The target is a cupin domain-containing protein from Phenylobacterium.

Target sequence: MAHLAVKNVSTLNLASLAQELSGAWGRSVLGDVGGVKLKLFRTDGQGLDPEVHEDWAEALLMVEGDLTLVLDGEDVRLSAGDLQLIPAGCVHAIRPGAKAAFLLFDPEP

Starting nanobody, numbered sequentially along its chain: QVQLQESGGGLVQAGGSLRLSCAASGSVFGIGSMDWDRQAPGKQRELVATITDVGFAIYADSVKGRFTISRDNAKNTVYLQMNSLKPEDTAVYYCNAFKVDSSRKPRDYWGQGTQVTVSS

Here is the predicted structure of the unmutated complex.
Amino acid sequence: MAHLAVKNVSTLNLASLAQELSGAWGRSVLGDVGGVKLKLFRTDGQGLDPEVHEDWAEALLMVEGDLTLVLDGEDVRLSAGDLQLIPAGCVHAIRPGAKAAFLLFDPEP
Amino acid sequence: QVQLQESGGGLVQAGGSLRLSCAASGSVFGIGSMDWDRQAPGKQRELVATITDVGFAIYADSVKGRFTISRDNAKNTVYLQMNSLKPEDTAVYYCNAFKVDSSRKPRDYWGQGTQVTVSS
């Protein structure tokens, strides 16, 4: 069996890709790894109302800018390069006013 | 509420082509990205292609060069042109629309799926 060389595996620059997104919660799904979707988001001032996922955790990797994540009522200021885990059952929100892009690791399809 | 209706699936011989369509209706204001996923029997659901509301597209490596996603924003419709089909493309194909509603709670809406079967 000949080895199958990996071809056409794209390298993505997340900061450049984020510039192609609408600042109004623009999103691009980048792929799946082990059942986890990689989702790139951009916001220019819009927040996210509180939500909770009882059955799965998420992770948020800051790509550009700054935002304030509210985790179970506590503010966490995040900036580019920060990785934040959001455990299952943790109520989370994003305060308005952020100009930011982030990568979400999301088991939800 | 957004309703998604896929069409264009069916049985095709290897090497053939199909074009899938997915029309969104209902409360369509605020639809951003639209995606195609697929799921073969016994396999995990996987992203096939995504397209932003400004037309930027990303493809799974397994379909690059063979599949093209496009959209018509006036019709709130996303398309998947599938060329050079292979038996491993056999799956149920699902359409997704990502919407941010007025409560700033993003939501995914999914269609019921359309079967694509590629025979050797």
């Amino acid at each position: 069996m000949a080895h199958l060389a990996v071809k056409n595996v794209s390298t993505l620059n997340l900061a450049s890709l984020a510039q192609e997104l609408s600042g109004a919660w623009g999103r691009s799904v980048l792929g799946d790894v082990g059942g986890v979707k990689l989702k790139l988001f951009r916001t220019d001032g819009q927040g996210l109302d509180p939500e909770v996922h009882e059955d799965w955790a998420e992770a948020l990797l800051m790509v550009e800018g700054d935002l304030t994540l509210v985790l179970d009522g506590e503010d966490v200021r995040l900036s580019a390069g920060d990785l934040q885990l959001i455990p299952a059952g943790c109520v989370h929100a994003i305060r308005p006013g952020a100009k930011a892009a982030f990568l979400l690791f999301d088991p939800e399809p | 509420q957004v309703q998604l209706q896929e069409s264009g699936g069916g049985l095709v011989q290897a090497g053939g082509s199909l074009r899938l369509s997915c029309a969104a209706s209902g409360s369509v204001f605020g639809i951003g990205s639209m995606d195609w996923d697929r799921q073969a029997p016994g396999k995990q659901r996987e992203l096939v292609a995504t397209i932003t509301d400004v037309g930027f597209a990303i493809y799974a490596d397994s379909v690059k060069g063979r599949f093209t996603i496009s959209r018509d924003n006036a019709k709130n419709t996303v398309y998947l042109q599938m060329n050079s089909l292979k038996p491993e493309d056999t799956a149920v194909y699902y359409c997704n629309a990502f919407k941010v509603d007025s409560s700033r709670k993003p939501r995914d809406y999914w269609g019921q799926g359309t079967q694509v079967t590629v025979s050797s």

All structures and binding outcomes here are predictions, with no affinity measurements behind them.

## Step 1: Positions 58, 96 and 98

Ile58Arg, Asn96Thr and Phe98Leu together are far inferior by the score, so the starting design remains the incumbent. In that design, Ile58 rests against target Leu17, Asn96 hydrogen-bonds to target Arg27, and Phe98 lies against target Arg27 and Phe41. The variant has no reliable binding pose. A charge beside a leucine could be costly, as could disturbing the arginine's partners, but the effects cannot be separated.

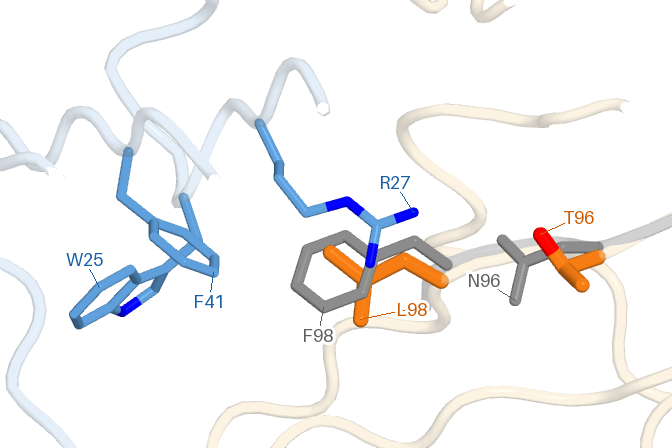
Phe98Leu and Asn96Thr are overlaid on the earlier pose, with old side chains gray, new ones orange, and target Trp25, Arg27 and Phe41 blue. Dashes in these pictures mark polar contacts in a single prediction; the discussion ignores those that don't recur across predictions.

## Step 2: Positions 33, 35 and 56

Predicted affinity falls sharply with Ser33Tyr, Asp35Met and Phe56Ile. In the incumbent's CDR1, Ser33 hydrogen-bonds to target Arg27 and Asp35 forms a salt bridge with it, while Phe56 in CDR2 contacts target Leu17 and Glu20. The variant cannot be placed with confidence. Replacing small polar partners of the arginine with bulky groups is a plausible cause, though no mutation is isolated.

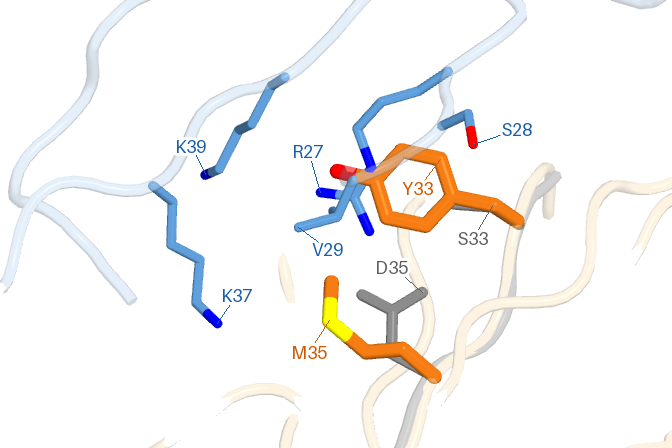
Ser33Tyr and Asp35Met are overlaid on the earlier pose near target Arg27, Val29 and Lys37.

## Step 3: Positions 56 and 108

The pair Phe56Tyr and Asp108Gln is far inferior to the incumbent by the score. Tyrosine adds a hydroxyl to the ring beside target Leu17 and Glu20, and glutamine removes the CDR3 charge that pairs with target Arg27. The lost salt bridge is the more obvious suspect, but without a dependable pose either mutation could be responsible.

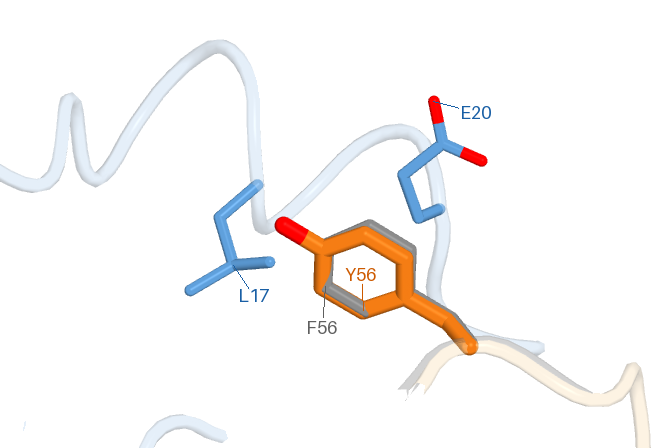
Phe56Tyr is superimposed on the earlier pose beside target Leu17 and Glu20.

## Step 4: Position 96

Asn96Lys alone makes predicted affinity fall steeply. It replaces a neutral hydrogen-bond partner of target Arg27 with a longer, positive side chain, and no convincing complex emerges. Lysine cannot accept a hydrogen bond from arginine and probably repels it.

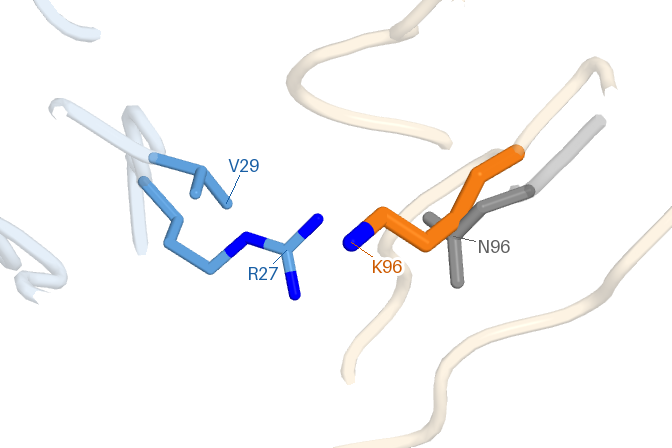
Asn96Lys is shown with target Arg27 and Val29.

## Step 5: Position 98

Phe98Glu is far inferior by the score. The incumbent's ring lies against target Arg27 and Phe41, whereas the variant's placement is uncertain. An acid might seem a natural partner for arginine, but this position appears to need a flat, nonpolar face that suits both neighbours.

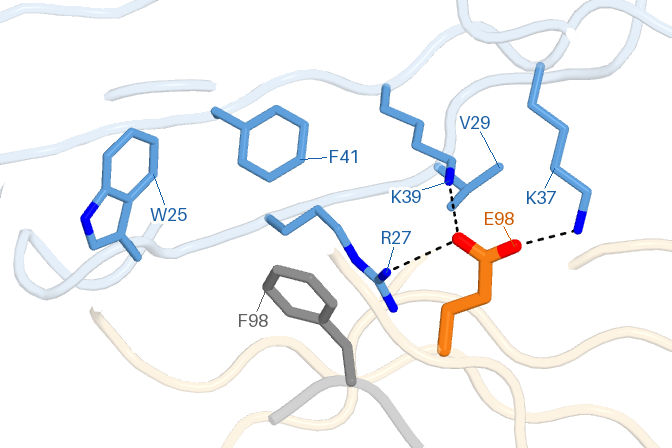
Phe98Glu appears among target residues including Trp25, Arg27, Lys39 and Phe41.

## Step 6: Positions 53 and 98

With Asp53Tyr and Phe98Met, predicted affinity falls a long way, leaving the starting design as the incumbent. Its Asp53 only grazes target Ser22, while Phe98 meets target Arg27 and Phe41. No trustworthy pose is available for the variant. Methionine stays nonpolar but gives up the ring, and tyrosine adds bulk to CDR2; either could matter.

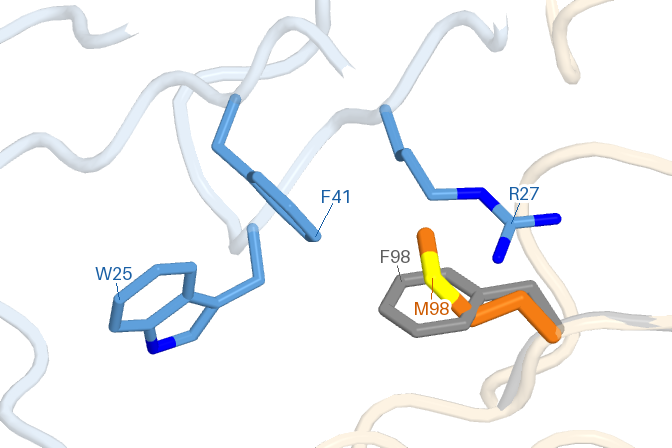
Phe98Met is laid over the earlier pose with target Trp25, Arg27 and Phe41.

## Step 7: Position 54

Val54Thr is superior by the score and enters the incumbent. Valine makes only marginal contact with target Glu20, whereas threonine hydrogen-bonds to the backbone of this helical residue. The two side chains are similar in size and branching, so the gain likely comes from adding a polar bond with little change in the shape of CDR2.

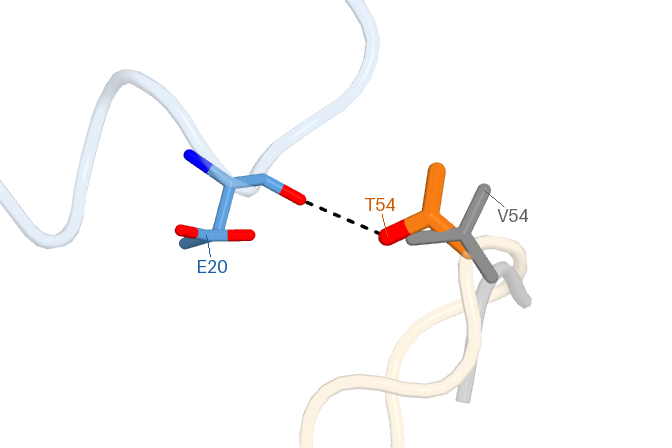
Val54Thr is shown beside target Glu20.

## Step 8: Position 106

Predicted affinity rises strongly with Pro106Met, which is carried forward alongside Thr54. In the preceding incumbent, this CDR3 proline just brushes target Leu48 and Glu51. Methionine settles against target Trp25, Phe41 and Leu48. Its longer, flexible side chain appears to fill a hydrophobic patch that the compact proline ring scarcely reaches.

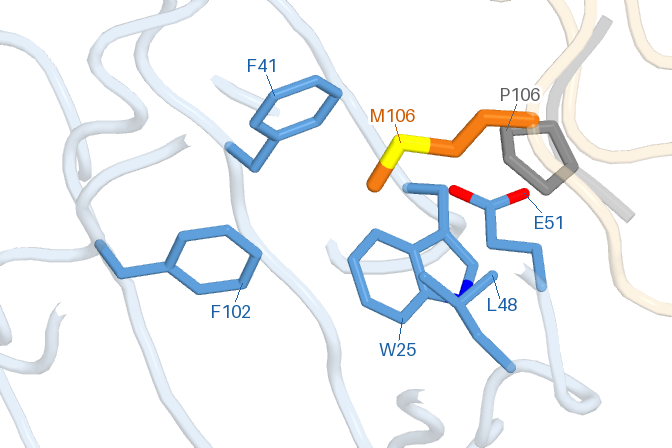
Pro106Met appears with target Trp25, Phe41, Leu48, Glu51 and Phe102.

## Step 9: Position 53

On its own, Asp53Tyr is far inferior by the score and is dropped. Asp53 now hydrogen-bonds to target Ser22 in the incumbent, and the tyrosine variant has no well-defined binding mode. The large ring may fit poorly in this part of the loop. This also means that the loss in step 6 cannot simply be blamed on Phe98Met.

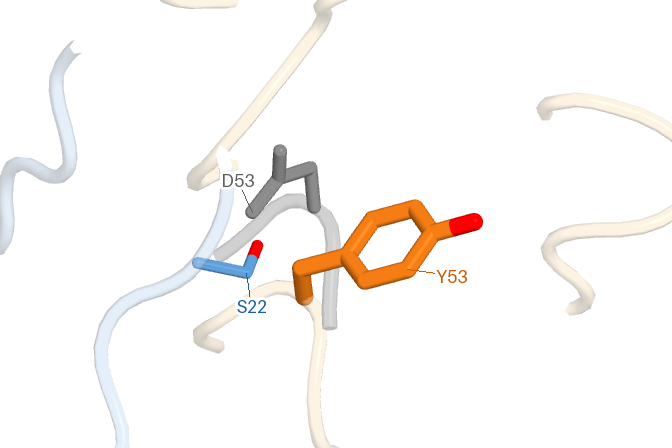
Asp53Tyr is shown next to target Ser22.

## Step 10: Position 98

Phe98Trp brings a large fall in predicted affinity, so phenylalanine stays. Tryptophan keeps the contacts with target Arg27 and Phe41 and adds target Trp25. Meanwhile, binder Met106 loses its contact with Trp25, and binder Thr54 gains one with target Ser22. The larger ring may crowd a patch that is already well filled, so reaching more of the target need not improve the fit.

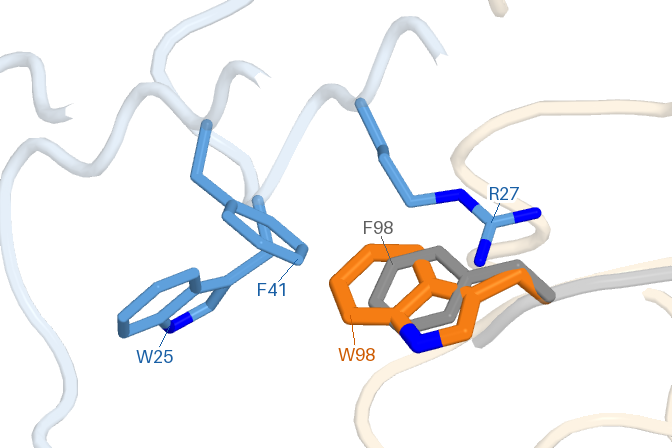
Phe98Trp is drawn with target Trp25, Arg27 and Phe41.

## Step 11: Position 35

Asp35Asn leaves predicted affinity about level and is not adopted. The salt bridge to target Arg27 becomes a hydrogen bond. In the binder's framework, Gln44 gains a hydrogen bond to the backbone of target Gly35, and Leu47 gains contact with target Leu30 and Gly31. A neutral polar group of similar size thus seems adequate here, although the added contacts may offset some cost.

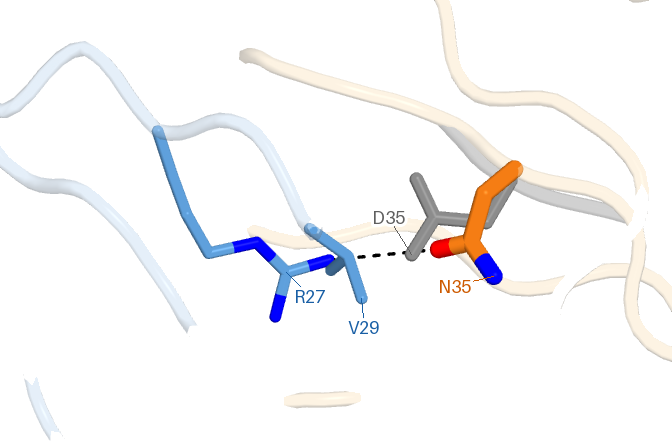
Asp35Asn is shown near target Arg27 and Val29.

## Step 12: Positions 33 and 103

Combining Ser33Asp with Ser103Gly gives a design far inferior by the score. The incumbent's Ser33 sits against target Arg27 and hydrogen-bonds to it, while Ser103 hardly meets target Asp49. The variant's pose is unresolved. Another acid near binder Asp35 may be poorly accommodated, or glycine may loosen CDR3; the pair does not distinguish these explanations.

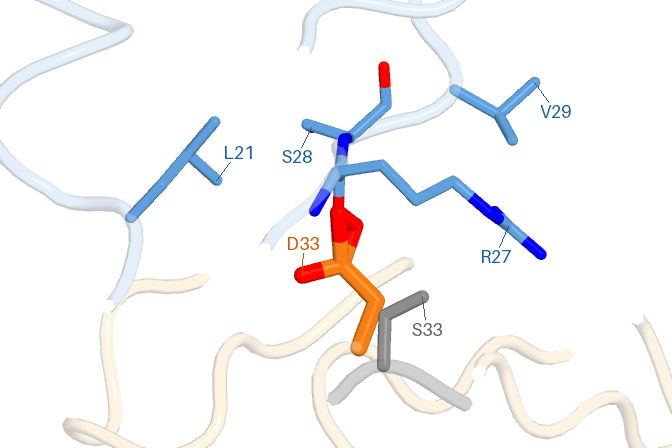
Ser33Asp appears with target Leu21, Arg27, Ser28 and Val29.

## Step 13: Position 58

Ile58Ala is roughly equal by the score, and the incumbent keeps isoleucine. Alanine gives up the packing against target Leu17 and finds no lasting partner, while binder Thr54 picks up contact with target Ser22. The isoleucine's hydrophobic contact therefore seems to contribute little, or to be easily compensated.

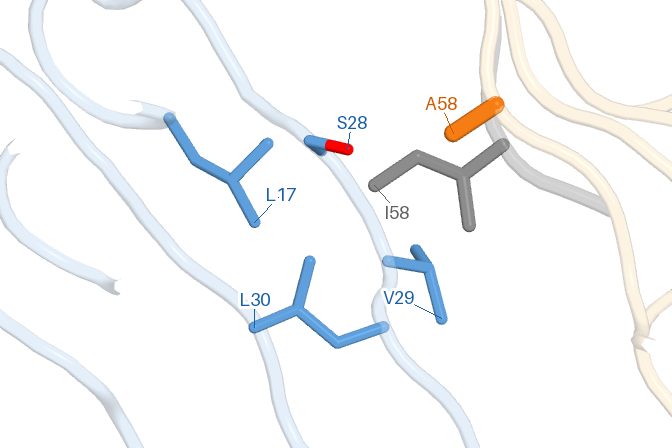
Ile58Ala is drawn with target Leu17, Ser28, Val29 and Leu30.

## Step 14: Positions 32 and 56

With Gly32Asn and Phe56Asp, predicted affinity rises, and both join the incumbent. Gly32 has no consistent partner, but asparagine hydrogen-bonds to the backbone of target Arg27, within a strand. Asp56 gives up the ring's packing on target Leu17 and Glu20 and puts a negative charge near that glutamate. The framework contacts of Gln44 and Leu47 seen in step 11 also appear.

The new backbone bond may outweigh an unfavourable charge pairing, but neither mutation is tested alone. The result does show that position 56 can do without an aromatic ring in this setting.

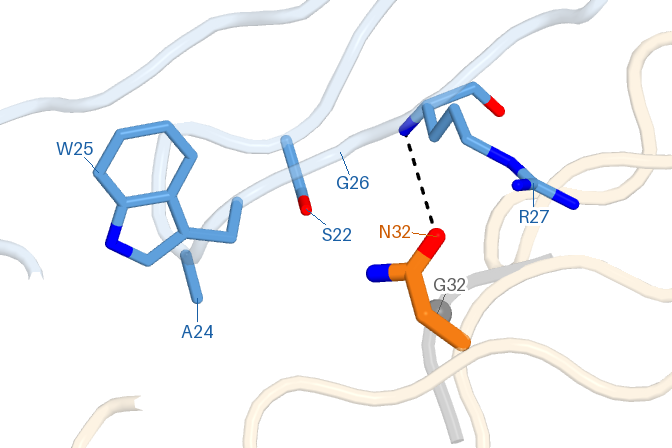
Gly32Asn is shown with target Ser22, Ala24, Trp25, Gly26 and Arg27.

## Step 15: Positions 100 and 105

Val100Arg with Lys105His is far inferior by the score, and neither is kept. In the incumbent, Val100 nestles against target Trp25 and Leu48, and Lys105 lies along target Asp49. No credible pose results for the variant. A long, charged side chain probably suits the hydrophobic patch poorly, and the mostly neutral histidine may also weaken attraction to the aspartate.

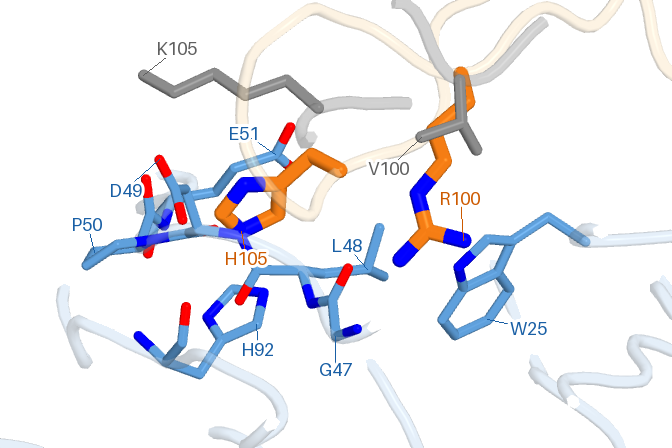
Val100Arg and Lys105His are overlaid on the earlier pose near target Trp25, Leu48, Asp49 and Pro50.

## Step 16: Positions 52, 56 and 57

Thr52Glu, Asp56Pro and Ala57Pro together are superior by the score and form the new incumbent. Where Thr52 touches target Ser28, glutamate lies against target Leu21 and Arg27 and hydrogen-bonds to the backbone of target Ser22. Pro56 removes the like-charge pairing and restores packing on target Leu17 and Glu20. Position 57 has no persistent target contact before or after.

Nearby interactions shift as well. Binder Asn32 gains contact with target Gly26, and binder Ser33 moves its hydrogen bond to the backbone of target Arg27. Target Ser22 loses its bond to binder Asp53, while its backbone gains one to binder Thr54. New backbone bonds, relief of repulsion and a loop stiffened by prolines could all contribute.

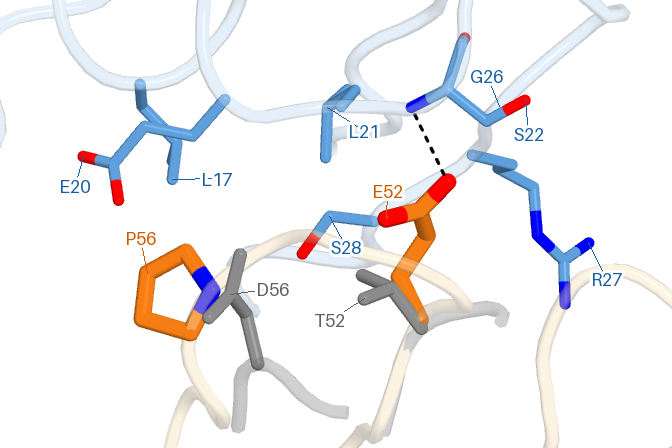
Thr52Glu and Asp56Pro appear with target residues including Leu17, Glu20, Leu21, Ser22 and Arg27.

## Step 17: Position 35

Predicted affinity falls heavily with Asp35Trp, and the incumbent stands. The indole touches target Arg27, Val29, Lys37, Lys39 and Pro109, but the salt bridge is gone. Binder Asn32 exchanges its contacts with target Gly26 and Arg27 for a bond to the backbone of target Trp25, and binder Glu52 loses its bond to target Ser22. Since asparagine is tolerated at position 35, excess bulk and the loss of a polar partner for Arg27 are likelier causes than loss of charge alone.

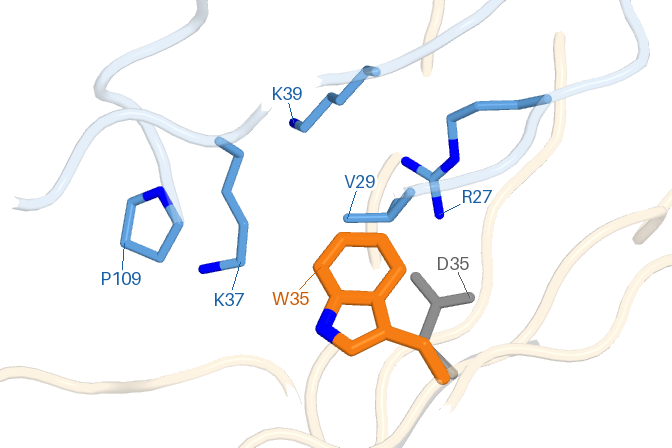
Asp35Trp is drawn among target Arg27, Val29, Lys37, Lys39 and Pro109.

## Step 18: Position 98

Phe98Trp, now made on the updated incumbent, is inferior by the score and is discarded. Tryptophan again adds target Trp25 to the contacts with target Arg27 and Phe41, but this time binder Met106 keeps its own. The contact lost in step 10 therefore cannot explain both results. A subtler mismatch of shape is possible, though the contacts do not reveal one.

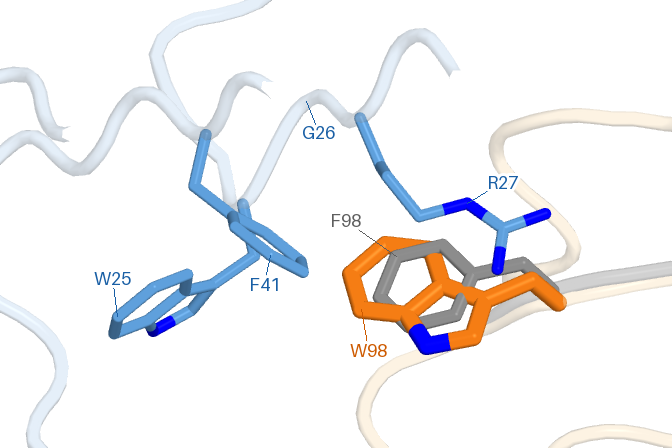
Phe98Trp is shown with target Trp25, Gly26, Arg27 and Phe41.

## Step 19: Positions 101 and 103

Asp101His and Ser103His together make predicted affinity fall sharply, and neither is retained. The original residues are peripheral, with Asp101 skimming target Gln46 and Ser103 skimming target Asp49, yet the variant lacks a reliable pose. Such faint contacts do not explain the loss. The histidines may instead alter the conformation of CDR3.

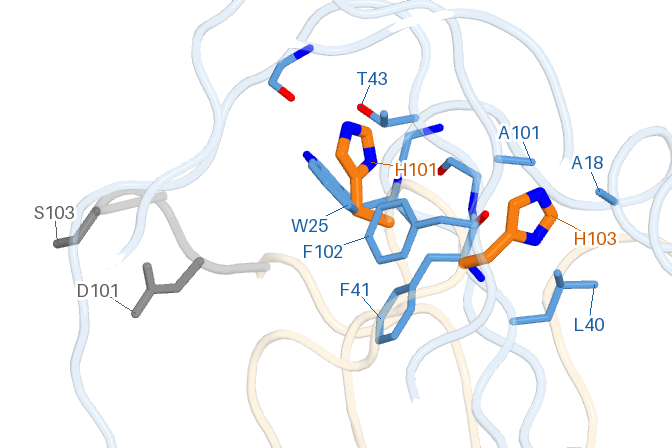
Asp101His and Ser103His are superimposed on the earlier pose, with target residues including Trp25, Phe41 and Gln46.

## The resulting design

The best design is the incumbent from step 16, far superior to the start by the score and with a confidently modelled interface. Relative to the start, it carries Gly32Asn, Thr52Glu, Val54Thr, Phe56Pro, Ala57Pro and Pro106Met.

Final sequence: QVQLQESGGGLVQAGGSLRLSCAASGSVFGINSMDWDRQAPGKQRELVATIEDTGPPIYADSVKGRFTISRDNAKNTVYLQMNSLKPEDTAVYYCNAFKVDSSRKMRDYWGQGTQVTVSS

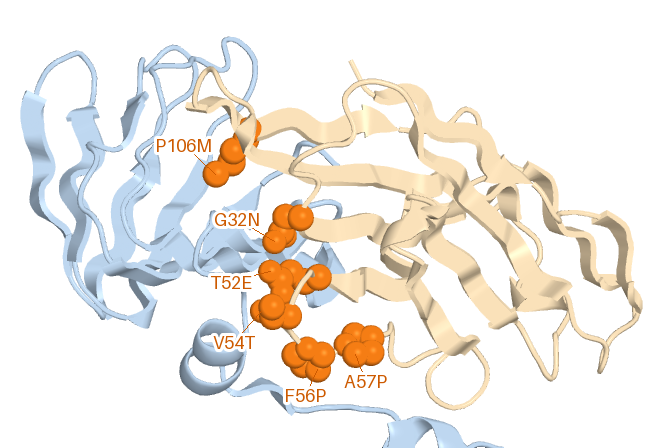
The whole final complex shows the target in pale blue and the binder in pale orange, with side chains that differ from the start as orange spheres.

## What the predictions favor

The predictions favor a closely fitted setting for target Arg27. Binder Asp35 and Asp108 supply salt bridges, Asn96 a hydrogen bond and Phe98 an aromatic face, while Asn32 and Ser33 bond to its backbone. Position 35 suits a small polar residue, either aspartate or asparagine, and position 98 prefers phenylalanine to both glutamate and tryptophan.

The target patch of Trp25, Phe41 and Leu48 favors nonpolar side chains that can reach it. Methionine at binder position 106 gives the clearest single gain in predicted affinity, with Val100 packing alongside. Along target Leu17 to Ser22, the favored CDR2 offers hydrogen bonds to the backbone. Thr54 has support on its own, whereas Glu52 and the prolines at 56 and 57 are supported only as a group.

Other modelled contacts are untested: binder Asp37 and Arg104 form salt bridges with target Lys37 and Asp49 respectively, and binder Leu47 covers target Val29 to Gly31. Binder position 58 is less demanding and tolerates alanine.

The predictions argue against a positive charge at binder position 96, large aromatic rings at 35 and 53, and an acid or a larger ring at 98. With less certainty, because the mutations come in combinations, they also discourage replacing Ser33, neutralizing Asp108, charging position 100, or altering Asp101 and Ser103.